Reading a nanobody interface on a Nitrososphaera protein

The starting design is a 125-residue nanobody, modelled with its CDR2 and CDR3 loops resting on a largely helical patch of a Nitrososphaera output domain-containing protein. All structures and binding outcomes here come from computer prediction, and none is measured. Residues are numbered sequentially along each chain, not by an antibody scheme.

Target sequence: MVDAETLAEAILDSLKEIFGPPVFHSLMELIAEDYLGEMDARTAIIERPDLFERAFVGLLGEAGKKILADICEGLCAEFLLDENAADLKTGDLAECMAIIIPKS

Starting nanobody: QVQLVESGGGSVQAGGSLRLSCAASGYTFSDYASGWFRQAPGKEREGVAALYFGGSFKYYADSVKGRFTVSLDNAKNTVYLQMNSLKPEDTALYYCAAKDLSSAYGNLFDNADYWGQGTQVTVSA

Computed backbone of the complex, before any changes:
């Protein structure tokens, strides 16, 4: 089953592919230092995805929203069993993660 | 058709400055990552600086932070690299490059779509 740590790693891997390692690390460092206080990006995605998204979109604007929406769409397609999972709409990282992580 | 043409290279003494220009045509800066690479003789090509999303985010390699500034002029369709406090180790062939972000993701420095021909920068001790 998928948990928040697994999703956080998938999200970070997707961002690393989009930007490449040196740019990705620079971007994550900037977000953490300027927007997340003492929380690093991975911990923010796991514990406060709403805060991570606000920081990411605050820095990158509309491009940031589109990037996270595309990642969410891909996560739904990868981690949900329904063949129509890629059609699920979510504009919110926290909602995307809540949909994918099963409740017990 | 995307085209990139670099200019502004030359010879300068250490501590000097140069400004490189990359005249771009056939694309919109907001849809592309645009940046600069360099390659010294006998070394691998390395990414130097880039701007994303029309300048909303800028990246610099550690070796040039605080000395180089990447910028753009939308009216002239031109990307600039301002190089200050130049060192002999900055000597290289400098390339402008671009990556289309509107149709597919991929990183500029590993998978650029378009390249200029390069302009030589030589820094004397």
């Amino acid at each position: 089953m998928v948990d928040a740590e697994t999703l956080a790693e998938a999200i970070l891997d997707s961002l690393k592919e989009i930007f490449g390692p040196p740019v990705f690390h620079s971007l994550m460092e900037l977000i953490a230092e300027d927007y997340l206080g003492e929380m690093d990006a991975r911990t923010a995605i796991i514990e406060r995805p709403d805060l991570f998204e606000r920081a990411f979109v605050g820095l990158l604007g509309e491009a940031g929203k589109k990037i996270l929406a595309d990642i969410c769409e891909g996560l739904c397609a990868e981690f949900l069993l329904d063949e129509n999972a890629a059609d699920l709409k979510t504009g919110d990282l926290a909602e995307c993660m809540a949909i994918i992580i099963p409740k017990s | 058709q995307v085209q990139l043409v670099e200019s502004g290279g030359g010879s300068v003494q250490a501590g000097g400055s140069l400004r490189l220009s990359c005249a771009a045509s056939g694309y919109t800066f907001s849809d592309y990552a645009s940046g600069w690479f360099r390659q010294a003789p006998g070394k691998e090509r390395e990414g130097v600086a880039a701007l994303y999303f029309g300048g909303s985010f800028k990246y610099y390699a550690d070796s040039v932070k605080g000395r180089f500034t990447v910028s753009l002029d939308n009216a002239k369709n031109t990307v600039y690299l301002q190089m200050n406090s130049l060192k002999p180790e900055d000597t290289a062939l400098y390339y402008c490059a671009a990556k289309d972000l509107s149709s597919a993701y991929g990183n500029l420095f590993d998978n650029a779509d378009y390249w200029g021909q390069g302009t030589q920068v030589t820094v004397s001790a």

In the binder's CDR2, Tyr52 lies against target Phe19 and Val23, and Phe53 against target Phe19, Leu60 and Ala63. Binder Phe57 covers target Val23, Leu27 and Leu30, while binder Tyr59 meets target Pro22, Val23 and Ser26. In CDR3, Tyr105 touches target Ile18 and Asp70, hydrogen bonding to the latter. Binder Asn107 sits by target Phe19 and Gly20, and binder Phe109 by target Val23.

Every swap is made in the binder. Each design is built on and compared with the baseline, the best design so far, which at first is the starting nanobody.

Does Y59I, in CDR2, bring about stronger predicted binding than that of the baseline?

Result: No, predicted binding weakens. Tyr59 lays its ring against target Pro22, Val23 and Ser26, whereas the isoleucine design cannot be placed reliably on the target. Isoleucine is hydrophobic but short and branched, and probably cannot reproduce that broad, flat contact.

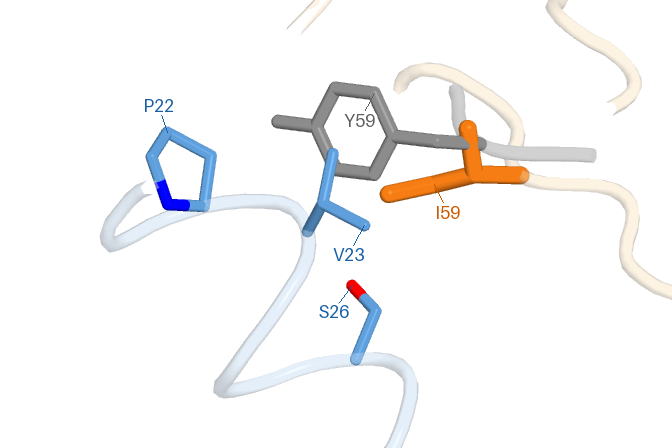
Y59I beside target Pro22, Val23 and Ser26, with the old side chain in gray, the new one in orange and the target's residues in blue. These views use one predicted model apiece and draw its polar contacts as dashes; the description keeps to bonds found in a majority of the models.

Does N107L, in CDR3, weaken the modelled interaction between binder and target?

Result: Yes, it weakens the modelled interaction. Asn107 sits against target Phe19 and Gly20, where a short loop links two helices. With leucine, no dependable pose emerges. Backbone groups in such a loop may suit a small polar neighbor better than a hydrocarbon one.

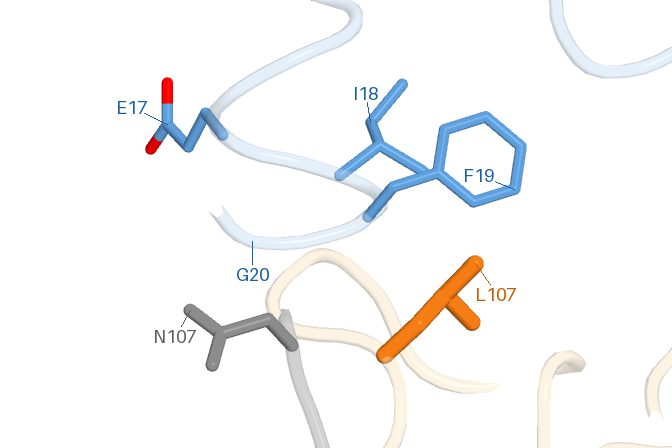
N107L with target Glu17, Ile18, Phe19 and Gly20.

Should I expect F57D/D110P, one swap in each loop, to boost binding?

Result: No, expect a steep decline. Binder Phe57 covers target Val23, Leu27 and Leu30, while binder Asp110 has no consistent partner. After both swaps, the binder's position is uncertain. Putting a charge against three hydrophobic side chains is a likely cost, but proline could also distort CDR3, and the two effects cannot be separated.

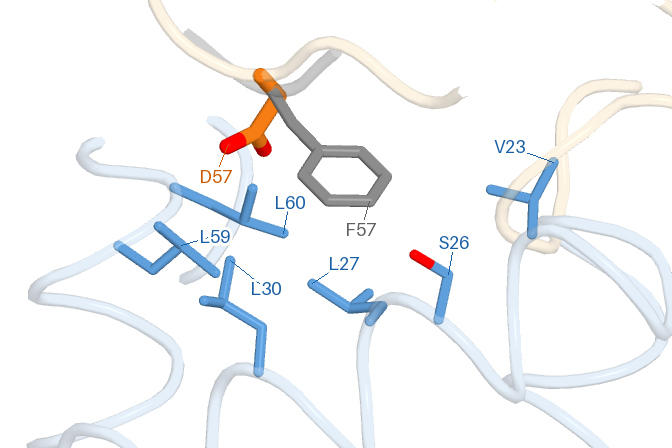
F57D among target Val23, Ser26, Leu27, Leu30, Leu59 and Leu60.

Is this binder improved by G106Y, in CDR3?

Result: It appears so in the prediction, and this design becomes the baseline. Gly106 only grazes target Glu17 and Ile18. Tyrosine nestles against target Ile18, Phe19 and Ile67, and its backbone forms a hydrogen bond with that of Ile18. Binder Asn107 gains a backbone bond to the same residue, and binder Tyr105 gains contact with target Glu17. The ring seems to fill an unused hydrophobic space and settle the neighboring loop.

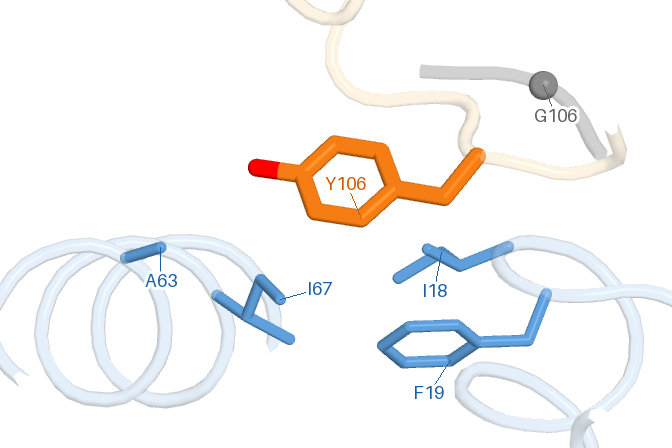
G106Y with target Ile18, Phe19, Ala63 and Ile67.

Does S56T, in CDR2, give stronger predicted binding than the baseline?

Result: No; predicted binding roughly matches the baseline, which stays. Ser56 brushes target Leu59, and threonine makes a hydrogen bond to that residue's backbone. Meanwhile, binder Tyr105 loses its contact with target Glu17. An added hydrogen bond need not bring a net gain, perhaps because it only replaces one with water.

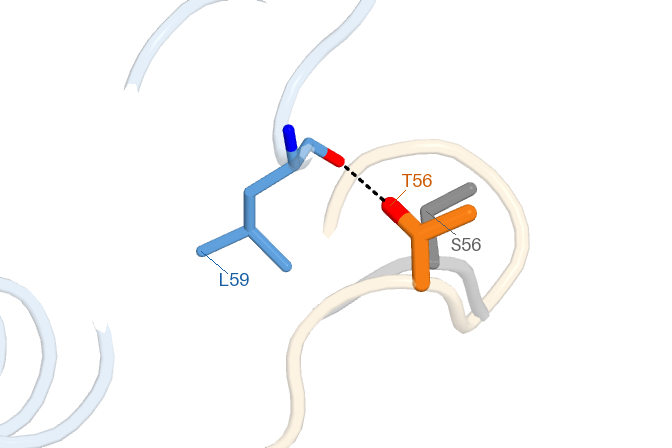
S56T next to target Leu59.

Does N107D weaken the modelled interaction?

Result: No, the modelled interaction is essentially unaffected, and Asn107 is kept. Aspartate retains the backbone hydrogen bond with target Ile18 but gives up asparagine's contact with target Phe19. The two side chains are alike in size and both polar, which may be why this swap is tolerated where leucine is not.

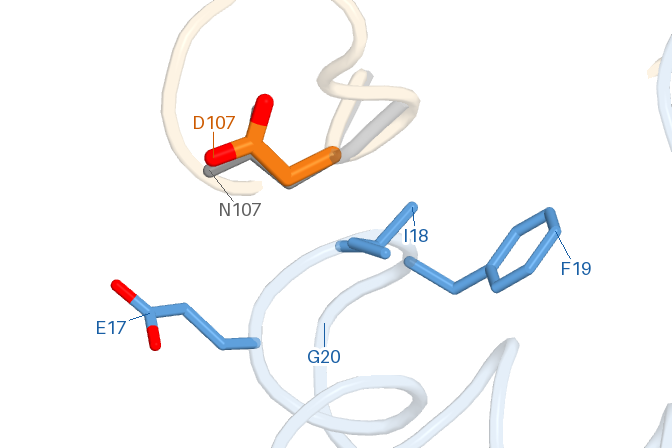
N107D with target Glu17, Ile18, Phe19 and Gly20.

Should I expect a boost in binding from Y59M/D110L?

Result: No, expect a large drop. In the baseline, Tyr59 rests on target Pro22, Val23 and Ser26, and Asp110 skims target Gly20 and Pro21. The new design has no trustworthy placement. Losing the ring is a plausible cause, given Y59I, though the leucine may contribute too.

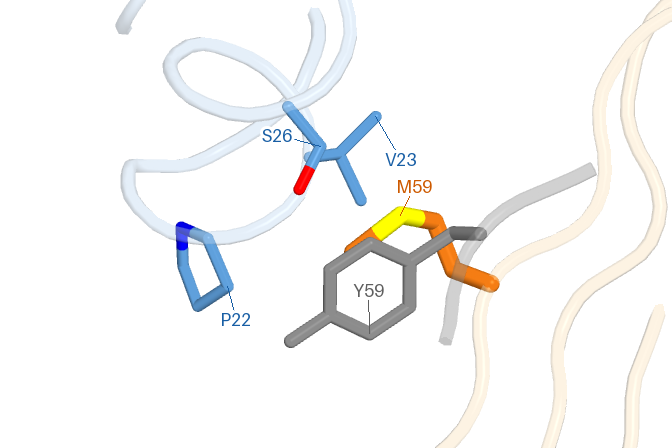
Y59M beside target Pro22, Val23 and Ser26.

Is the binder improved by F53L, in CDR2?

Result: It appears not; the prediction hardly changes, and Phe53 stays. Leucine keeps the contacts with target Leu60 and Ala63 but no longer reaches target Phe19. That aromatic pairing seems dispensable, possibly because binder Tyr106 also covers Phe19.

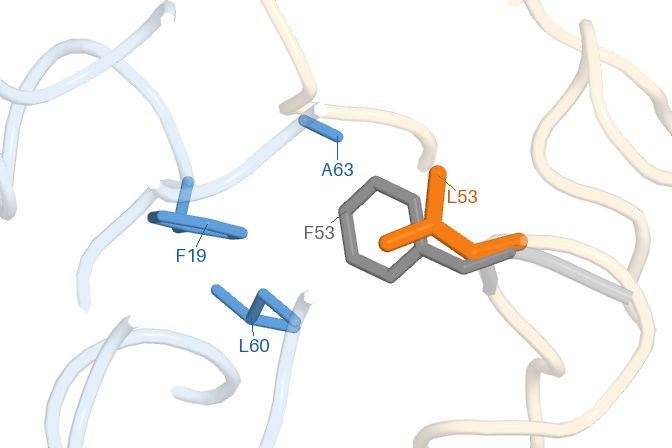
F53L with target Phe19, Leu60 and Ala63.

Does Y59Q bring about stronger predicted binding than that of the baseline?

Result: No, predicted binding is much weaker. The tyrosine's contacts with target Pro22, Val23 and Ser26 give way to an unresolved pose. Glutamine can hydrogen bond but has no ring. With branched, flexible and polar replacements all faring poorly, methionine as part of a pair, the aromatic face looks important, especially as such rings stack well on proline.

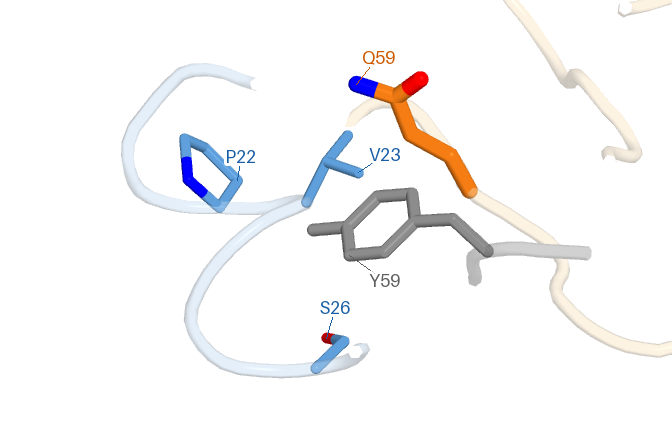
Y59Q beside target Pro22, Val23 and Ser26.

Does N107V weaken the modelled interaction?

Result: Yes, the modelled interaction weakens. Valine keeps the backbone bond to target Ile18 and loses the contact with target Phe19. Aspartate does the same at no cost, so the contacts alone do not explain the decline. Taken with leucine, it suggests that this position prefers a small polar side chain to a hydrophobic one.

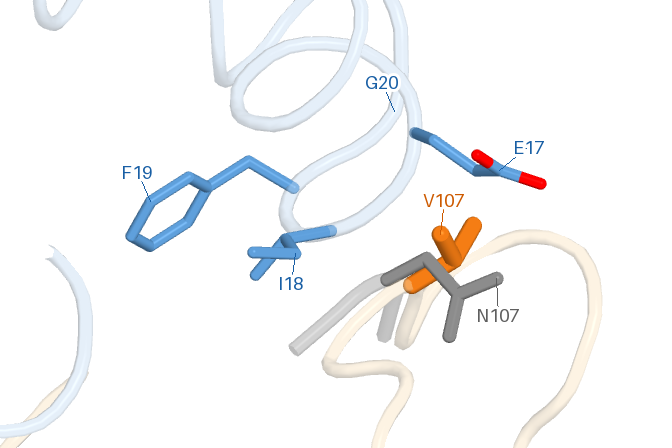
N107V with target Glu17, Ile18, Phe19 and Gly20.

Should I expect Y52T, in CDR2, to boost binding?

Result: No, expect a sharp decline. In the baseline, Tyr52 leans on target Val23, and with threonine the binder finds no convincing position. That is a large effect for so modest a contact. The ring may also brace the binder's neighboring aromatic residues, a job that threonine would be too small to do.

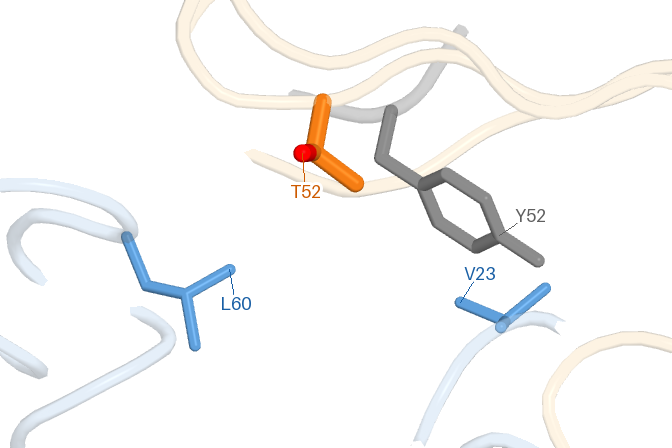
Y52T near target Val23 and Leu60.

Is the binder improved by F57M?

Result: It appears not; predicted binding worsens greatly. Phe57 spans target Val23, Leu27 and Leu30, while the methionine design cannot be positioned with any assurance. Methionine is also hydrophobic, so this stretch of helix probably wants the width and rigidity of a ring as well. That would fit the earlier result with F57D/D110P.

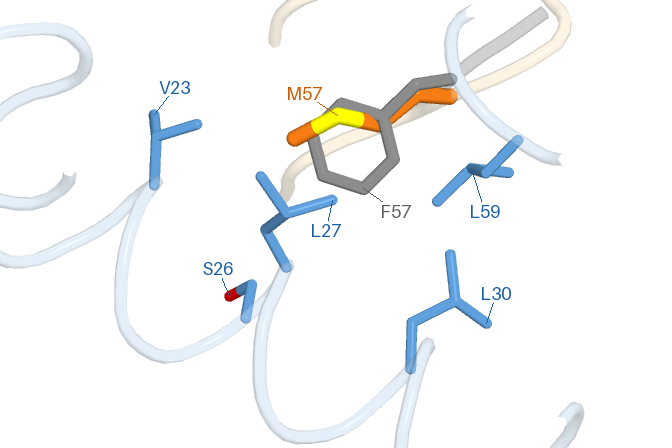
F57M among target Val23, Ser26, Leu27, Leu30 and Leu59.

Does F53V give stronger predicted binding than the baseline?

Result: No; predicted binding is about level, and the baseline stands. Phe53 meets target Phe19, Leu60 and Ala63, but valine holds no lasting contact and the binder shifts. Binder Tyr52 now reaches target Leu60, and binder Ser56 and Phe57 form backbone hydrogen bonds with target Leu59. In exchange, binder Tyr106 loses its backbone bond to target Ile18 and its contact with Phe19. The gains and losses seem to cancel.

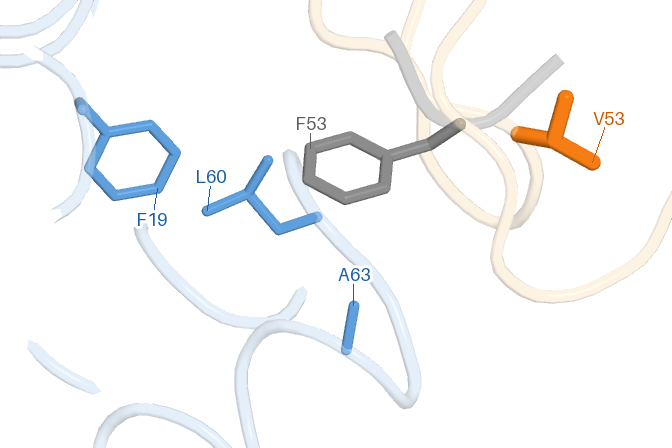
F53V with target Phe19, Leu60 and Ala63.

Does A104G/Y105W, in CDR3, weaken the modelled interaction?

Result: No, the modelled interaction tightens, and both swaps enter the baseline. Glycine, like alanine, only just reaches target Ile18, and tryptophan lies against target Glu17 and Ile18 as tyrosine does. The unchanged partners leave the gain unexplained. The larger ring may bury more surface, or glycine may let the loop relax, but neither swap is tested alone.

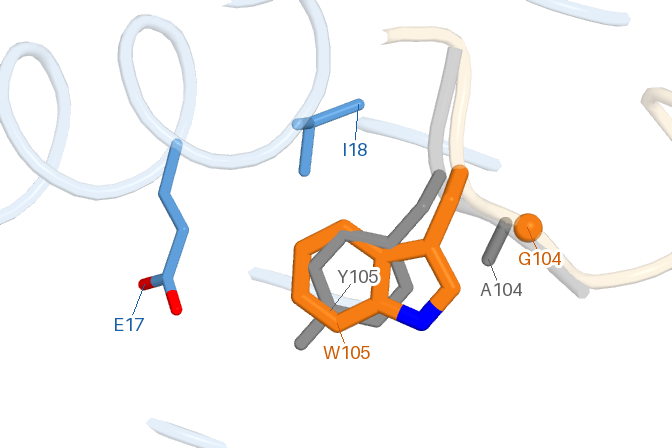
A104G/Y105W beside target Glu17 and Ile18.

Should I expect W105K/D110V to boost binding?

Result: No, expect a decline. Lysine forms a salt bridge with target Glu17, replacing tryptophan's packing against Glu17 and Ile18. Valine, like Asp110, makes only glancing contact with target Gly20 and Pro21. An exposed charge pair may be worth less than a broad ring on Ile18, although the valine could share the blame.

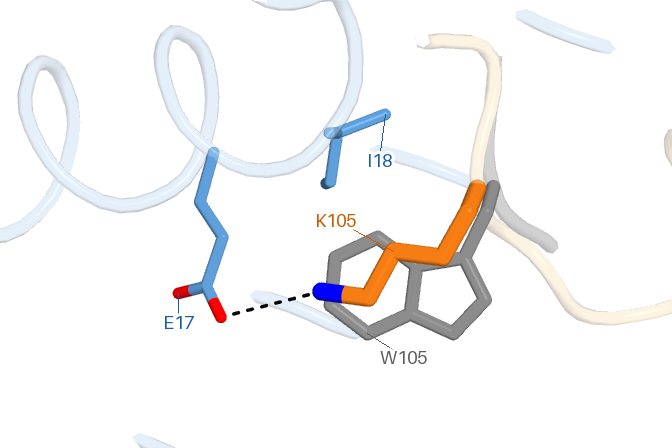
W105K beside target Glu17 and Ile18.

Is the binder improved by D110E alone?

Result: It appears so in the prediction, and Glu110 joins the baseline. Aspartate falls just short of real contact with target Gly20 and Pro21, whereas glutamate settles against both. The charge is the same, so the benefit probably comes from the reach of one extra methylene group.

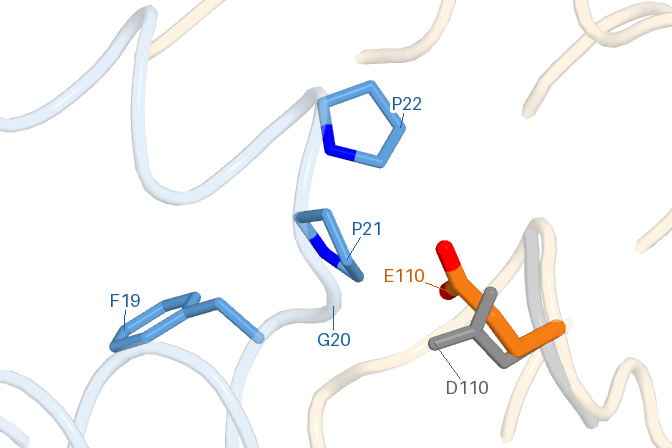
D110E with target Phe19, Gly20, Pro21 and Pro22.

Does G104V/Y106W bring about stronger predicted binding than that of the baseline?

Result: No, predicted binding falls markedly. Tryptophan keeps tyrosine's backbone bond to target Ile18 and its contacts with Ile18, Phe19 and Ile67, and adds target Ala63. Valine grazes target Asp70 as well as the Ile18 that glycine brushes. Binder Asn107 regains target Phe19, while binder Glu110 loses target Gly20. These mostly added contacts do not account for the fall. Either bulkier residue might crowd or strain the loop.

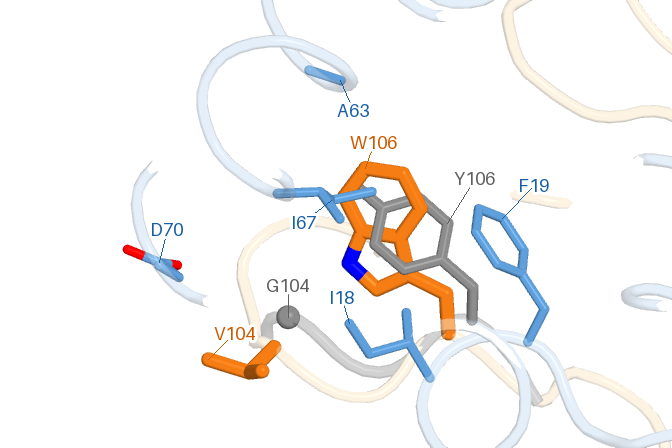
G104V/Y106W with target Ile18, Phe19, Ala63, Ile67 and Asp70.

Does S56T, made on the current baseline, weaken the modelled interaction?

Result: No, the modelled interaction is much the same, and Ser56 stays. Both serine and threonine merely brush target Leu59, and the hydrogen bond seen earlier does not recur. The two small hydroxyl side chains seem interchangeable here.

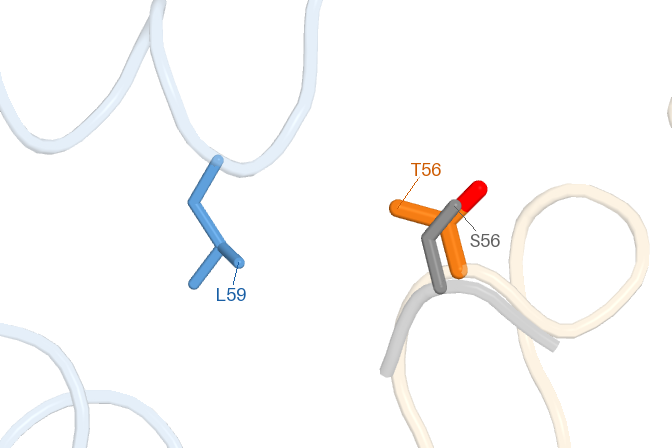
S56T next to target Leu59.

The best design overall carries A104G/Y105W/G106Y/D110E, all in CDR3. It is predicted to bind far better than the starting nanobody, though its modelled interface is only moderately certain.

Final nanobody: QVQLVESGGGSVQAGGSLRLSCAASGYTFSDYASGWFRQAPGKEREGVAALYFGGSFKYYADSVKGRFTVSLDNAKNTVYLQMNSLKPEDTALYYCAAKDLSSGWYNLFENADYWGQGTQVTVSA

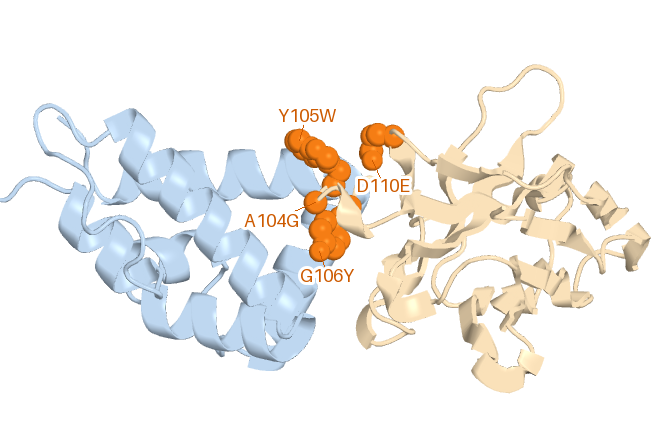
The whole final complex, with the target in pale blue, the binder in pale orange and the side chains that differ from the start as orange spheres.

On this target, the predictions favor aromatic rings over two neighboring hydrophobic surfaces. Along the target helix from Pro22 to Leu30, they favor keeping binder Tyr52, Phe57 and Tyr59, with Phe109 also touching target Val23 but never varied. On the other surface, they favor binder Tyr106 against target Ile18, Phe19 and Ile67, and Trp105, accompanied by Gly104, against target Glu17 and Ile18. The backbones of binder residues 106 and 107 hold target Ile18 by hydrogen bonds. Binder position 107 does best with asparagine or aspartate, and position 110 with a glutamate long enough to reach target Gly20 and Pro21. Position 53 accepts smaller hydrophobic residues, and position 56 takes serine or threonine.

The predictions argue against removing the rings at binder positions 52, 57 and 59, and against leucine or valine at 107. They also disfavor the pair that trades Trp105 for lysine while putting valine at 110, and enlarging 104 and 106 together, even though those designs add a salt bridge or extra contacts.